# Side-chain swaps in a nanobody against a bacterial ester cyclase

The target, a bacterial ester cyclase: MANIEENKKLARDFFEQIWNQGDESAIDKFIAENASGNDPKFGVGRQSFRIAWRAWRKAFPDIHFAVQEIIAEGDTVVTRWHLTGTHLGEYLGKQATGVKVSVDGVSIDRIENNMVTSGFDAWDSLGFREQIGLIPKI

The starting nanobody, numbered sequentially along its chain: QLQLVESGGGLVQAGGSMRLSCAASGSFSIGLLGWHRQAPGKQRELVAAIFVPDTDADDSVKGRFTISRDNTKNTVYLQMNSLKVEDTAVYYCARSGGFWFFFNYWGQGTQVTVSS

Co-folded model of the target and the binder:
């Protein structure tokens, strides 16, 4: 049976170790090898997460997730967070701008056997892209 | 929304080369892009991924397959060299819709058949 407090701790540790501390080895501890996103039929999640994580850490070496709220029920954890970072490397073809980004988001993660097995994100990706100049402001 | 269309598959002899193309609609960057393959009776597996400018490839194809992207054509390529019969599969282009989670948008697939 999932322990809600253990699952909340796992979600906190995930953001802190993987993202805030930049510990690549933590990916193997927290993310199931075949974890899925929005379509569980196509789960190859650990490897795809690592690729994206490396790209983010390279472009935003000070990337930081400030956990604002954690709610859990059963094996599901919802984390509301605020992301900050400085655009110091190439990101999706955009050379570093030095801009400090600041956006909000929510992650919904399913945890089994102390690993994330699926997840969903909703975040201000439009605002993020506007902040670094990937798209014009509206 | 964004549509992915694969092309370039077909029949090729072992040891040969082939290049797959994936055209994406839309003018904005697509985050993580990848090529996957599915052989009959097997699960779909990631072959190579690109998050410009970084790439990675599965160990089974490292040194033989190279993923690349042409932003001016909004196209992702998979260059496949030294093909083996076990590379026979339907190859799918995909992109991530999520920031740290996984491929959410898929093309229809293109068949690659490697004969001995």
């Amino acid at each position: 049976m999932a322990n809600i407090e253990e699952n909340k701790k796992l979600a906190r540790d995930f953001f802190e170790q993987i993202w805030n501390q930049g510990d690549e080895s933590a990916i193997d501890k927290f993310i199931a090898e075949n974890a899925s996103g929005n379509d569980p039929k196509f789960g190859v999640g650990r490897q795809s997460f690592r690729i994206a994580w490396r790209a983010w850490r390279k472009a935003f070496p000070d990337i930081h997730f400030a956990v604002q709220e954690i709610i859990a029920e059963g094996d599901t954890v919802v984390t509301r967070w605020h992301l900050t970072g400085t655009h110091l490397g190439e990101y999706l073809g955009k050379q570093a701008t030095g801009v400090k980004v600041s956006v909000d988001g929510v992650s919904i993660d399913r945890i089994e056997n102390n690993m994330v097995t699926s997840g969903f994100d909703a975040w201000d990706s439009l605002g993020f892209r506007e902040q670094i100049g990937l798209i014009p402001k509206i | 929304q964004l549509q992915l269309v694969e092309s370039g598959g077909g029949l090729v002899q072992a040891g040969g080369s082939m290049r797959l193309s994936c055209a994406a609609s839309g003018s904005f960057s697509i985050g993580l892009l990848g090529w996957h393959r599915q052989a009959p009776g097997k699960q779909r597996e990631l072959v190579a991924a690109i998050f410009v400018p970084d790439t990675d490839a599965d160990d089974s194809v490292k040194g033989r397959f190279t993923i690349s992207r042409d932003n001016t054509k909004n196209t992702v390529y998979l260059q496949m060299n030294s093909l083996k019969v076990e590379d026979t599969a339907v190859y799918y282009c995909a992109r991530s819709g999520g920031f740290w989670f996984f491929f959410n948008y898929w093309g229809q697939g293109t068949q690659v058949t490697v004969s001995s």

All structures and binding outcomes here are computed predictions, not laboratory measurements.

Step 1. F to M at position 51, D to V at 54, W to F at 100 and F to S at 102 give a predicted improvement on the starting binder. In CDR2, flexible M51 adds target W56 to its contacts, while V54 trades a salt bridge with target K58 for packing against R54 and A55. In CDR3, F100 keeps the tryptophan's aromatic neighbours and adds target W81, and S102 hydrogen-bonds to the backbone of target G37. No single swap can take the credit. All four carry forward into the parent, the design on which further swaps are made.

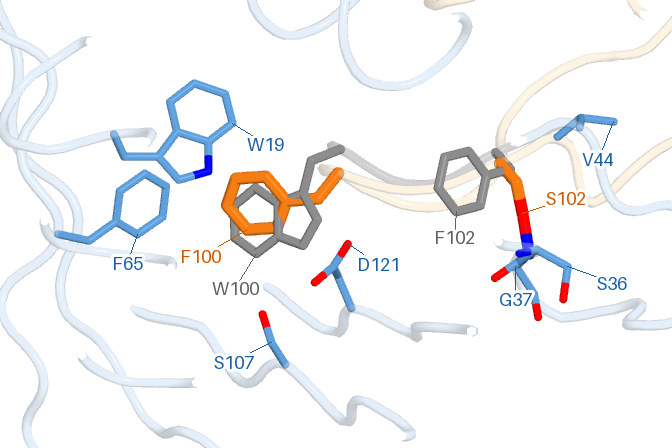
W to F at 100 and F to S at 102 near target W19, G37, F65 and D121, with old side chains gray, new ones orange and target residues blue. In every panel, a dashed line is a polar contact in that particular model; only those that persist from model to model count as bonds in the text.

Step 2. L to I at position 32 with F to Y at 101 greatly weakens predicted binding. In the parent, L32 lies against target S48 and I51, and F101 against target G37, F49, V116 and G119. Isoleucine branches closer to the backbone and tyrosine adds a hydroxyl, either of which might disturb a close fit. The variant has no reliably modelled placement on the target, so the cause stays open.

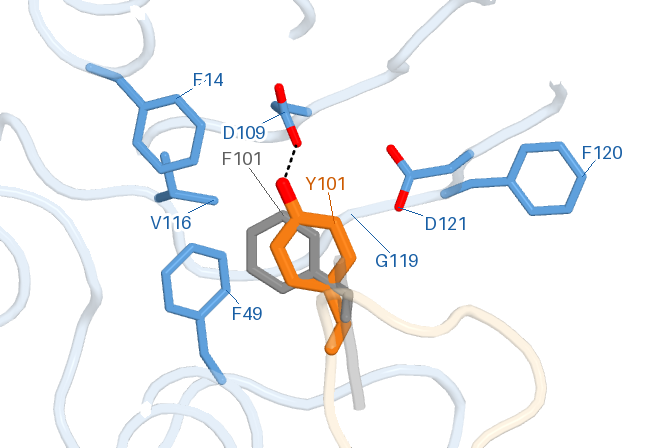
F to Y at 101, near target F49, D109, V116 and G119.

Step 3. The binder bearing L to Y at position 32 and V to L at 54 is predicted to underperform the parent badly. Both original residues rest on one target helix, L32 at S48 and I51, and V54 at R54 and A55. Larger side chains may crowd that helix, though no dependable complex emerges to show it.

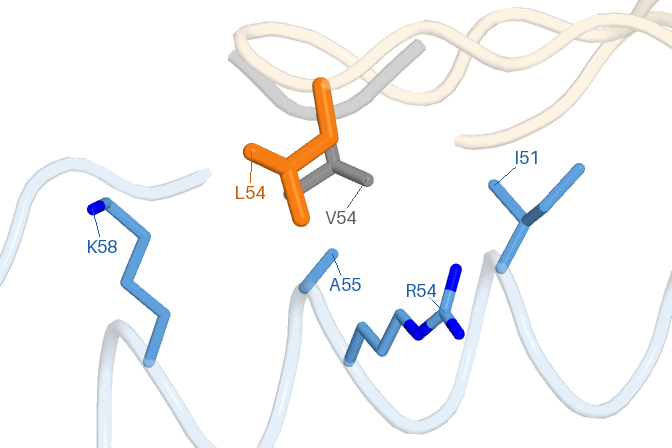
V to L at 54, beside target I51, R54, A55 and K58.

Step 4. With P to I at position 53, V to F at 54 and N to T at 104, modelled binding seems far weaker than the parent's. Binder P53 normally meets target K58 and E90, V54 meets target R54 and A55, and N104 meets target N38. Losing proline's rigidity beside a bulky new ring could reshape CDR2, but the variant's contacts cannot be assigned with confidence.

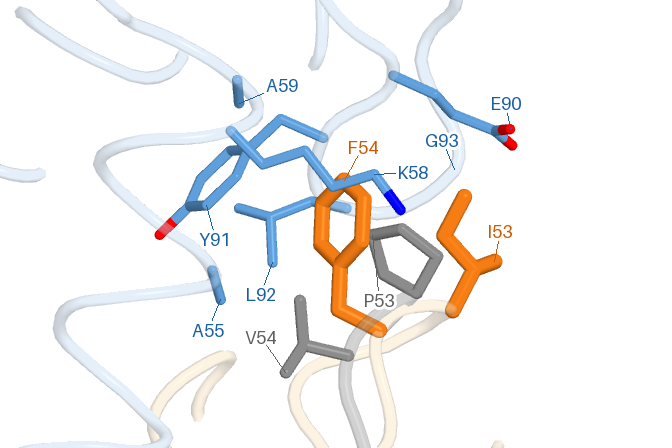
V to F at 54 and P to I at 53, near target A55, K58 and E90.

Step 5. S to R at position 29 with F to G at 101 is worth a look, because it improves predicted binding. Binder S29 only grazes target R129, whereas the longer R29 lies against target L92 and L134, hydrogen-bonds to the L92 backbone, and uses its own backbone to bond to R129. G101 gives up the ring's packing and just brushes target V44. The gain may come from the new CDR1 contacts, a freer CDR3 backbone, or both. Both swaps join the parent.

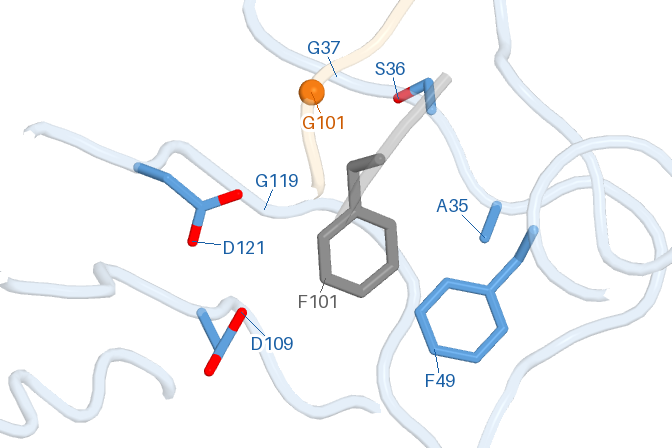
F to G at 101, near target G37, F49 and G119.

Step 6. I to W at position 30, A to W at 49, P to H at 53 and F to L at 99 are likely a major setback, with no convincing complex predicted. In the parent, I30 and A49 make only light contact with target L92 and I51, respectively, but light contact need not mean room for tryptophan. Binder F99 sits among target W19, W56, F65 and W123, an aromatic pocket that leucine may fill less well.

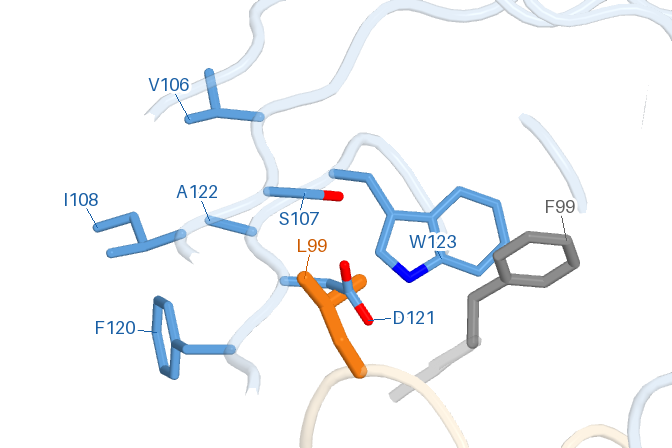
F to L at 99, with the variant laid onto the parent's pose, near target F120, D121 and W123.

Step 7. I to L at position 30 and P to S at 53 give a large predicted regression. The parent's I30 skims target L92, and its P53 rests against target K58 and E90. The variant cannot be placed reliably, and these modest contacts do not explain so large a loss.

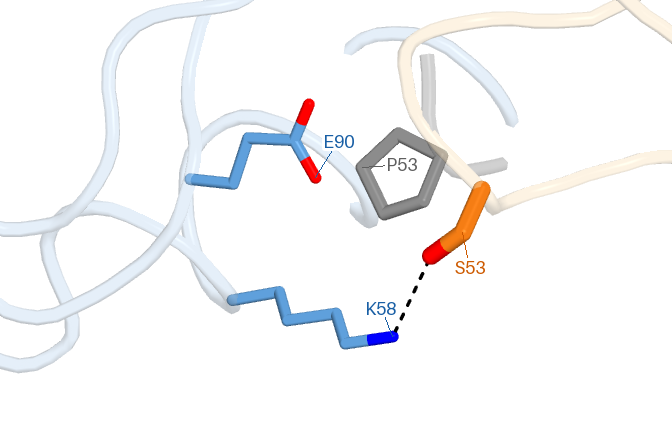
P to S at 53, beside target K58 and E90.

Step 8. R to Q at position 29, I to W at 30 and P to E at 53 sharply weaken computed binding and leave the bound arrangement uncertain. Glutamine may not reproduce arginine's reach to target L92 and L134, tryptophan adds bulk next door, and glutamate brings a negative charge near target E90. Any of these could contribute.

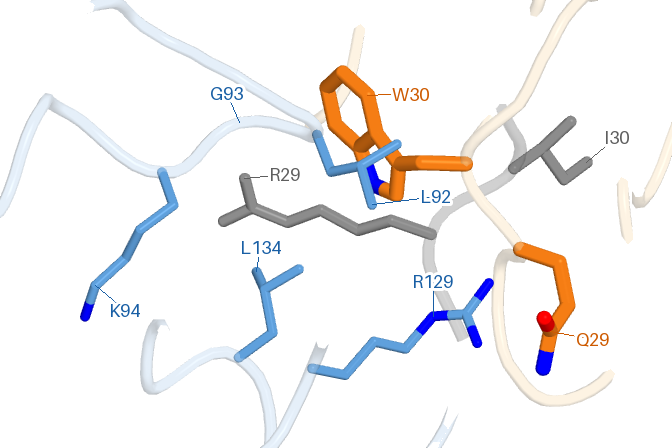
R to Q at 29 and I to W at 30, near target L92, R129 and L134.

Step 9. The binder bearing A to I at position 49, P to Y at 53 and V to E at 54 outperforms the parent in the prediction. Where A49 hardly reaches target I51, I49 packs against target Q47, S48 and I51. Binder Y53 hydrogen-bonds to target E90. E54 keeps valine's contacts with target I51, R54 and A55 and adds a salt bridge to K58, illustrating how glutamate can pack with its carbon stem and pair with its charged tip. All three swaps carry forward.

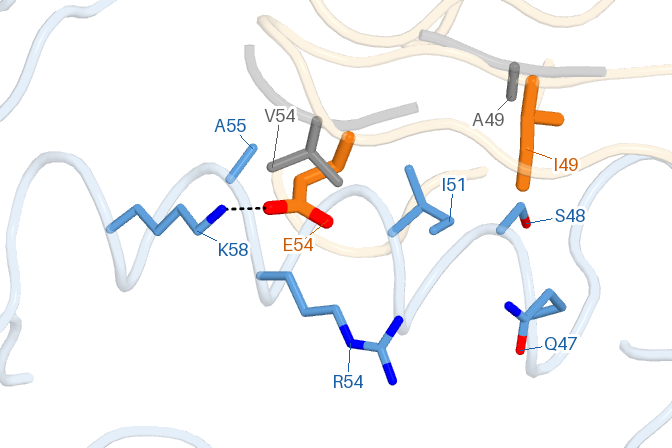
V to E at 54 and A to I at 49, along target Q47, S48, I51, R54 and K58.

Step 10. With F to L at position 99 and S to L at 102, predicted binding seems much weaker than the parent's. Binder F99 is now surrounded by target W19, W56, F65, W81, L83, D121 and W123, while S102 hydrogen-bonds to the backbone of target G119. Leucine supplies neither an aromatic face nor a hydroxyl. Either loss could matter, but there is no trustworthy structure of the variant complex to consult.

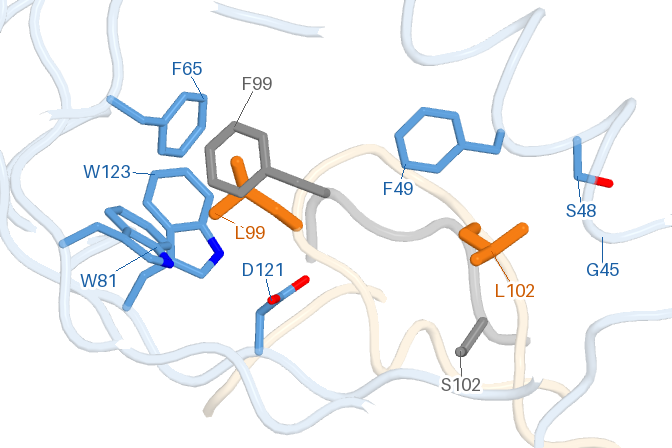
F to L at 99 and S to L at 102, near target F49, F65, W81 and W123.

Step 11. The combination of V to D at position 52, E to V at 54 and S to T at 96 deserves a look, because it severely impairs predicted binding. Aspartate puts a charge where binder V52 packs against target A55 and Y91, and V54 cannot keep the salt bridge to target K58. Binder S96 has no steady target contact, so threonine might act through loop shape. With the variant's placement unresolved, these remain inferences.

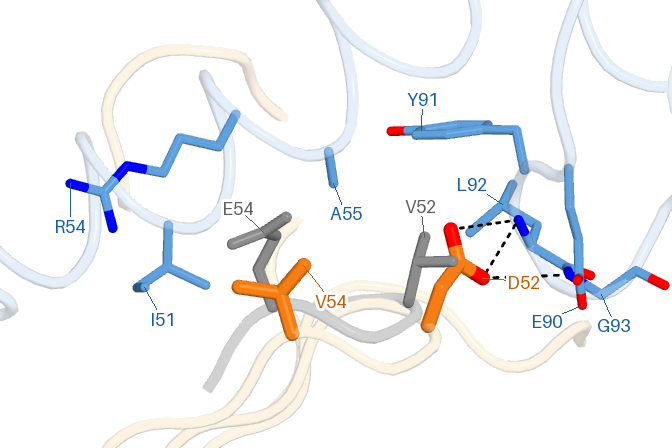
V to D at 52 and E to V at 54, near target I51, R54, A55 and Y91.

Step 12. Y to S at position 53 with T to S at 55 is likely an improvement in computed binding. Binder S53 gives up tyrosine's hydrogen bond and packing with target E90 and only grazes K58, while S55 touches target I51 as lightly as threonine does. The contacts do not explain the gain. Serine at 53 also appears in step 7, so that loss may reflect its companion swap or the different parent. Both serines are kept.

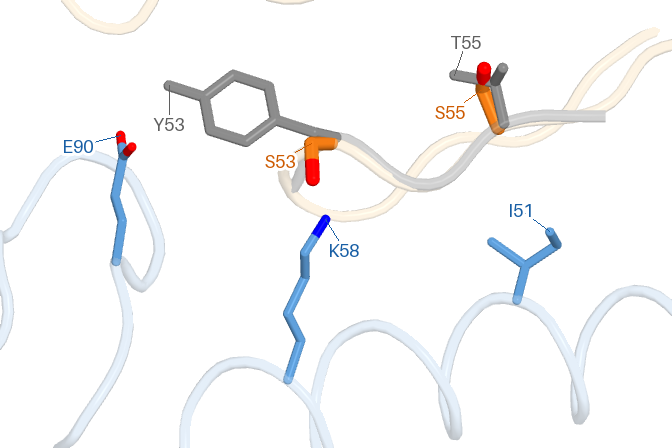
Y to S at 53 and T to S at 55, near target I51, K58 and E90.

Step 13. I to R at position 30, E to V at 54 and F to W at 100 give a steep predicted regression, with no credible bound structure. In this parent, F100 lies against target I31, A35, F49, V116, S118 and G119, largely different neighbours from those in step 1. Tryptophan, present in the starting binder, may be too large here. The variant also forfeits the salt bridge to target K58 and adds a charge near target L92, so the causes cannot be separated.

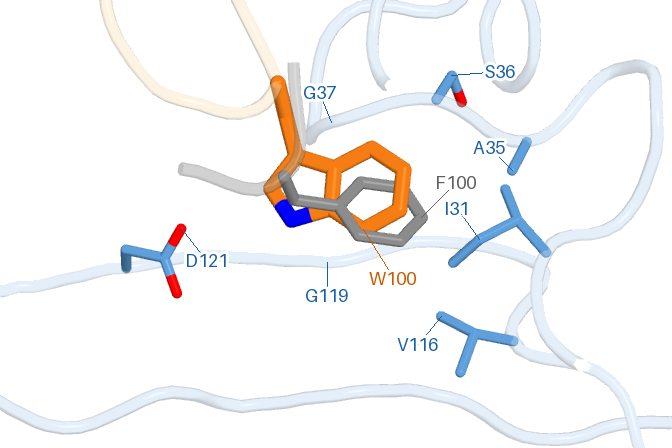
F to W at 100, near target I31, A35, V116 and G119.

Step 14. I to Y at position 30, D to Y at 56, F to L at 100 and F to G at 103 greatly weaken modelled binding. The binder shifts, and L100 contacts target W56, W81, D121 and W123, the site F99 uses in the parent. Y56 loses aspartate's hydrogen bond to target Q47, and G103 loses the packing against target S48. Y30 settles against target L92 and G93, but binder R29 lets go of L92 and binder F28 of target R129. The new contacts apparently do not repay those lost.

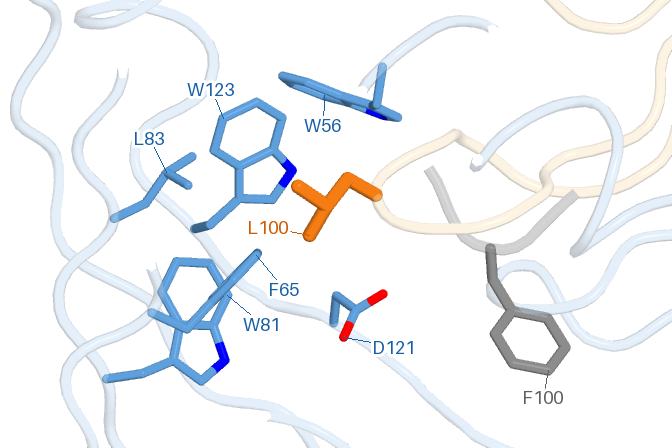
F to L at 100, with the parent laid onto the new pose, near target W56, W81, D121 and W123.

Step 15. The binder bearing F to D at position 28, A to Y at 57 and F to L at 99 is predicted to fall far short of the parent. D28 replaces packing against target R129 with a salt bridge, and Y57 just brushes target Q47. L99 stays in the aromatic pocket but no longer reaches target W19 or L83. Backbone hydrogen bonds from binder R29 to target R129 and binder G97 to target W123 also disappear. An underfilled pocket would fit steps 6 and 10 too, although none of these steps isolates that swap.

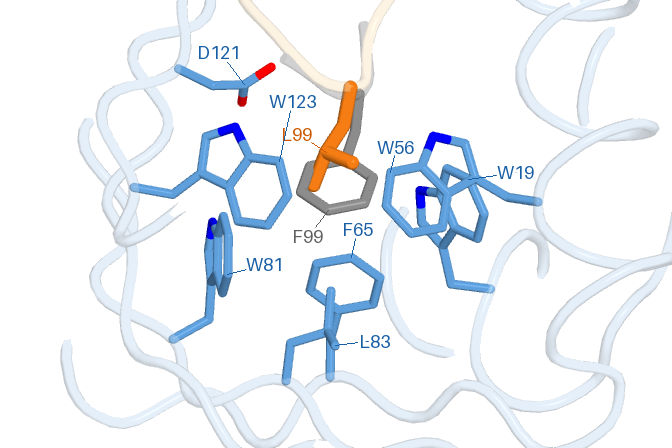
F to L at 99, among target W19, W56, F65, W81, L83 and W123.

Step 16. With S to V at position 55 and S to D at 102, predicted binding seems weaker than the parent's. V55, like serine, scarcely meets target I51. D102 loses the hydrogen bond to the backbone of target G119, and binder F100 loses contact with target A35. Position 102 is the likelier cause, since aspartate cannot normally donate a side-chain hydrogen bond as serine can.

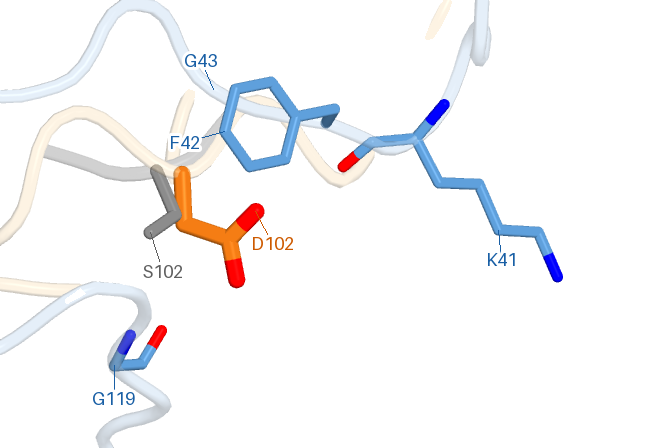
S to D at 102, near target K41, F42, G43 and G119.

Step 17. I to L at position 30 with I to A at 49 is worth a look, because it strongly impairs predicted binding. Alanine surrenders the packing against target Q47, S48 and I51, keeping only faint contact with the last two. L30 skims target L92 as isoleucine does, yet neighbouring binder R29 loses its backbone hydrogen bond to target R129. Either swap could be costly, and new contacts from binder V52 to target E90 and binder A57 to target Q47 do not compensate.

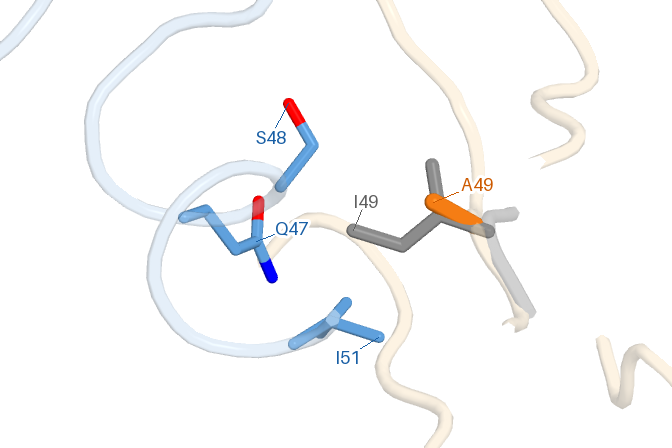
I to A at 49, beside target Q47, S48 and I51.

Step 18. I to L at position 30, E to Y at 54 and G to S at 101 are likely a large setback, with no reliable complex predicted. Tyrosine cannot form the salt bridge to target K58. The parent's G101 hydrogen-bonds through its backbone to target S48, perhaps in a conformation that serine adopts less easily. Leucine at 30, shared with steps 7 and 17, is also a suspect.

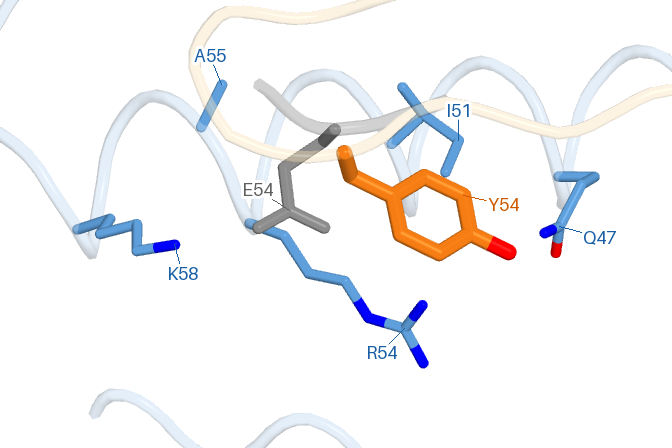
E to Y at 54, with the variant laid onto the parent's pose, near target I51, R54, A55 and K58.

The best design overall comes from step 12 and combines the surviving swaps of steps 1, 5, 9 and 12: R29, I49, M51, S53, E54, S55, F100, G101 and S102. It is predicted to bind far better than the starting nanobody, with a confidently modelled interface.

Its sequence: QLQLVESGGGLVQAGGSMRLSCAASGSFRIGLLGWHRQAPGKQRELVAIIMVSESDADDSVKGRFTISRDNTKNTVYLQMNSLKVEDTAVYYCARSGGFFGSFNYWGQGTQVTVSS

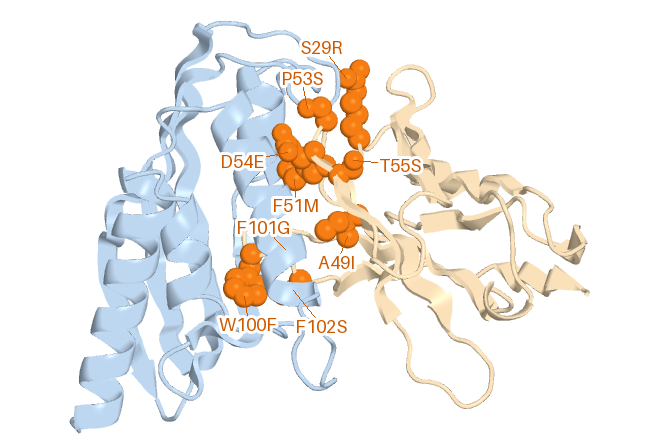
The whole final complex, with the target pale blue, the binder pale orange and side chains that differ from the start as orange spheres.

The predictions favor a CDR3 with phenylalanines at 99 and 100, one in the target's aromatic pocket and the other against target I31, F49 and V116, both making backbone hydrogen bonds to target D121. Small residues follow, glycine at 101 and a hydrogen-bonding serine at 102, and then F103 against target S48.

Along the target helix from Q47 to K58, they favor medium-sized hydrophobic side chains at binder positions 49, 51 and 52, glutamate at 54 to pair with target K58, and aspartate at 56 to bond to target Q47. Serines suffice at 53 and 55. In CDR1, they favor F28 against target R129 and a long arginine at 29 reaching target L92 and L134.

The predictions disfavor variants with leucine at 99, leucine or aspartate at 102, a charge at 52, or replacements for binder I30, L32 or E54. Every swap at 30 accompanies a large loss despite that residue's slight contact. Because all the swaps come in groups, these preferences are inferences about combinations, and a swap that loses in one setting may be tolerated in another.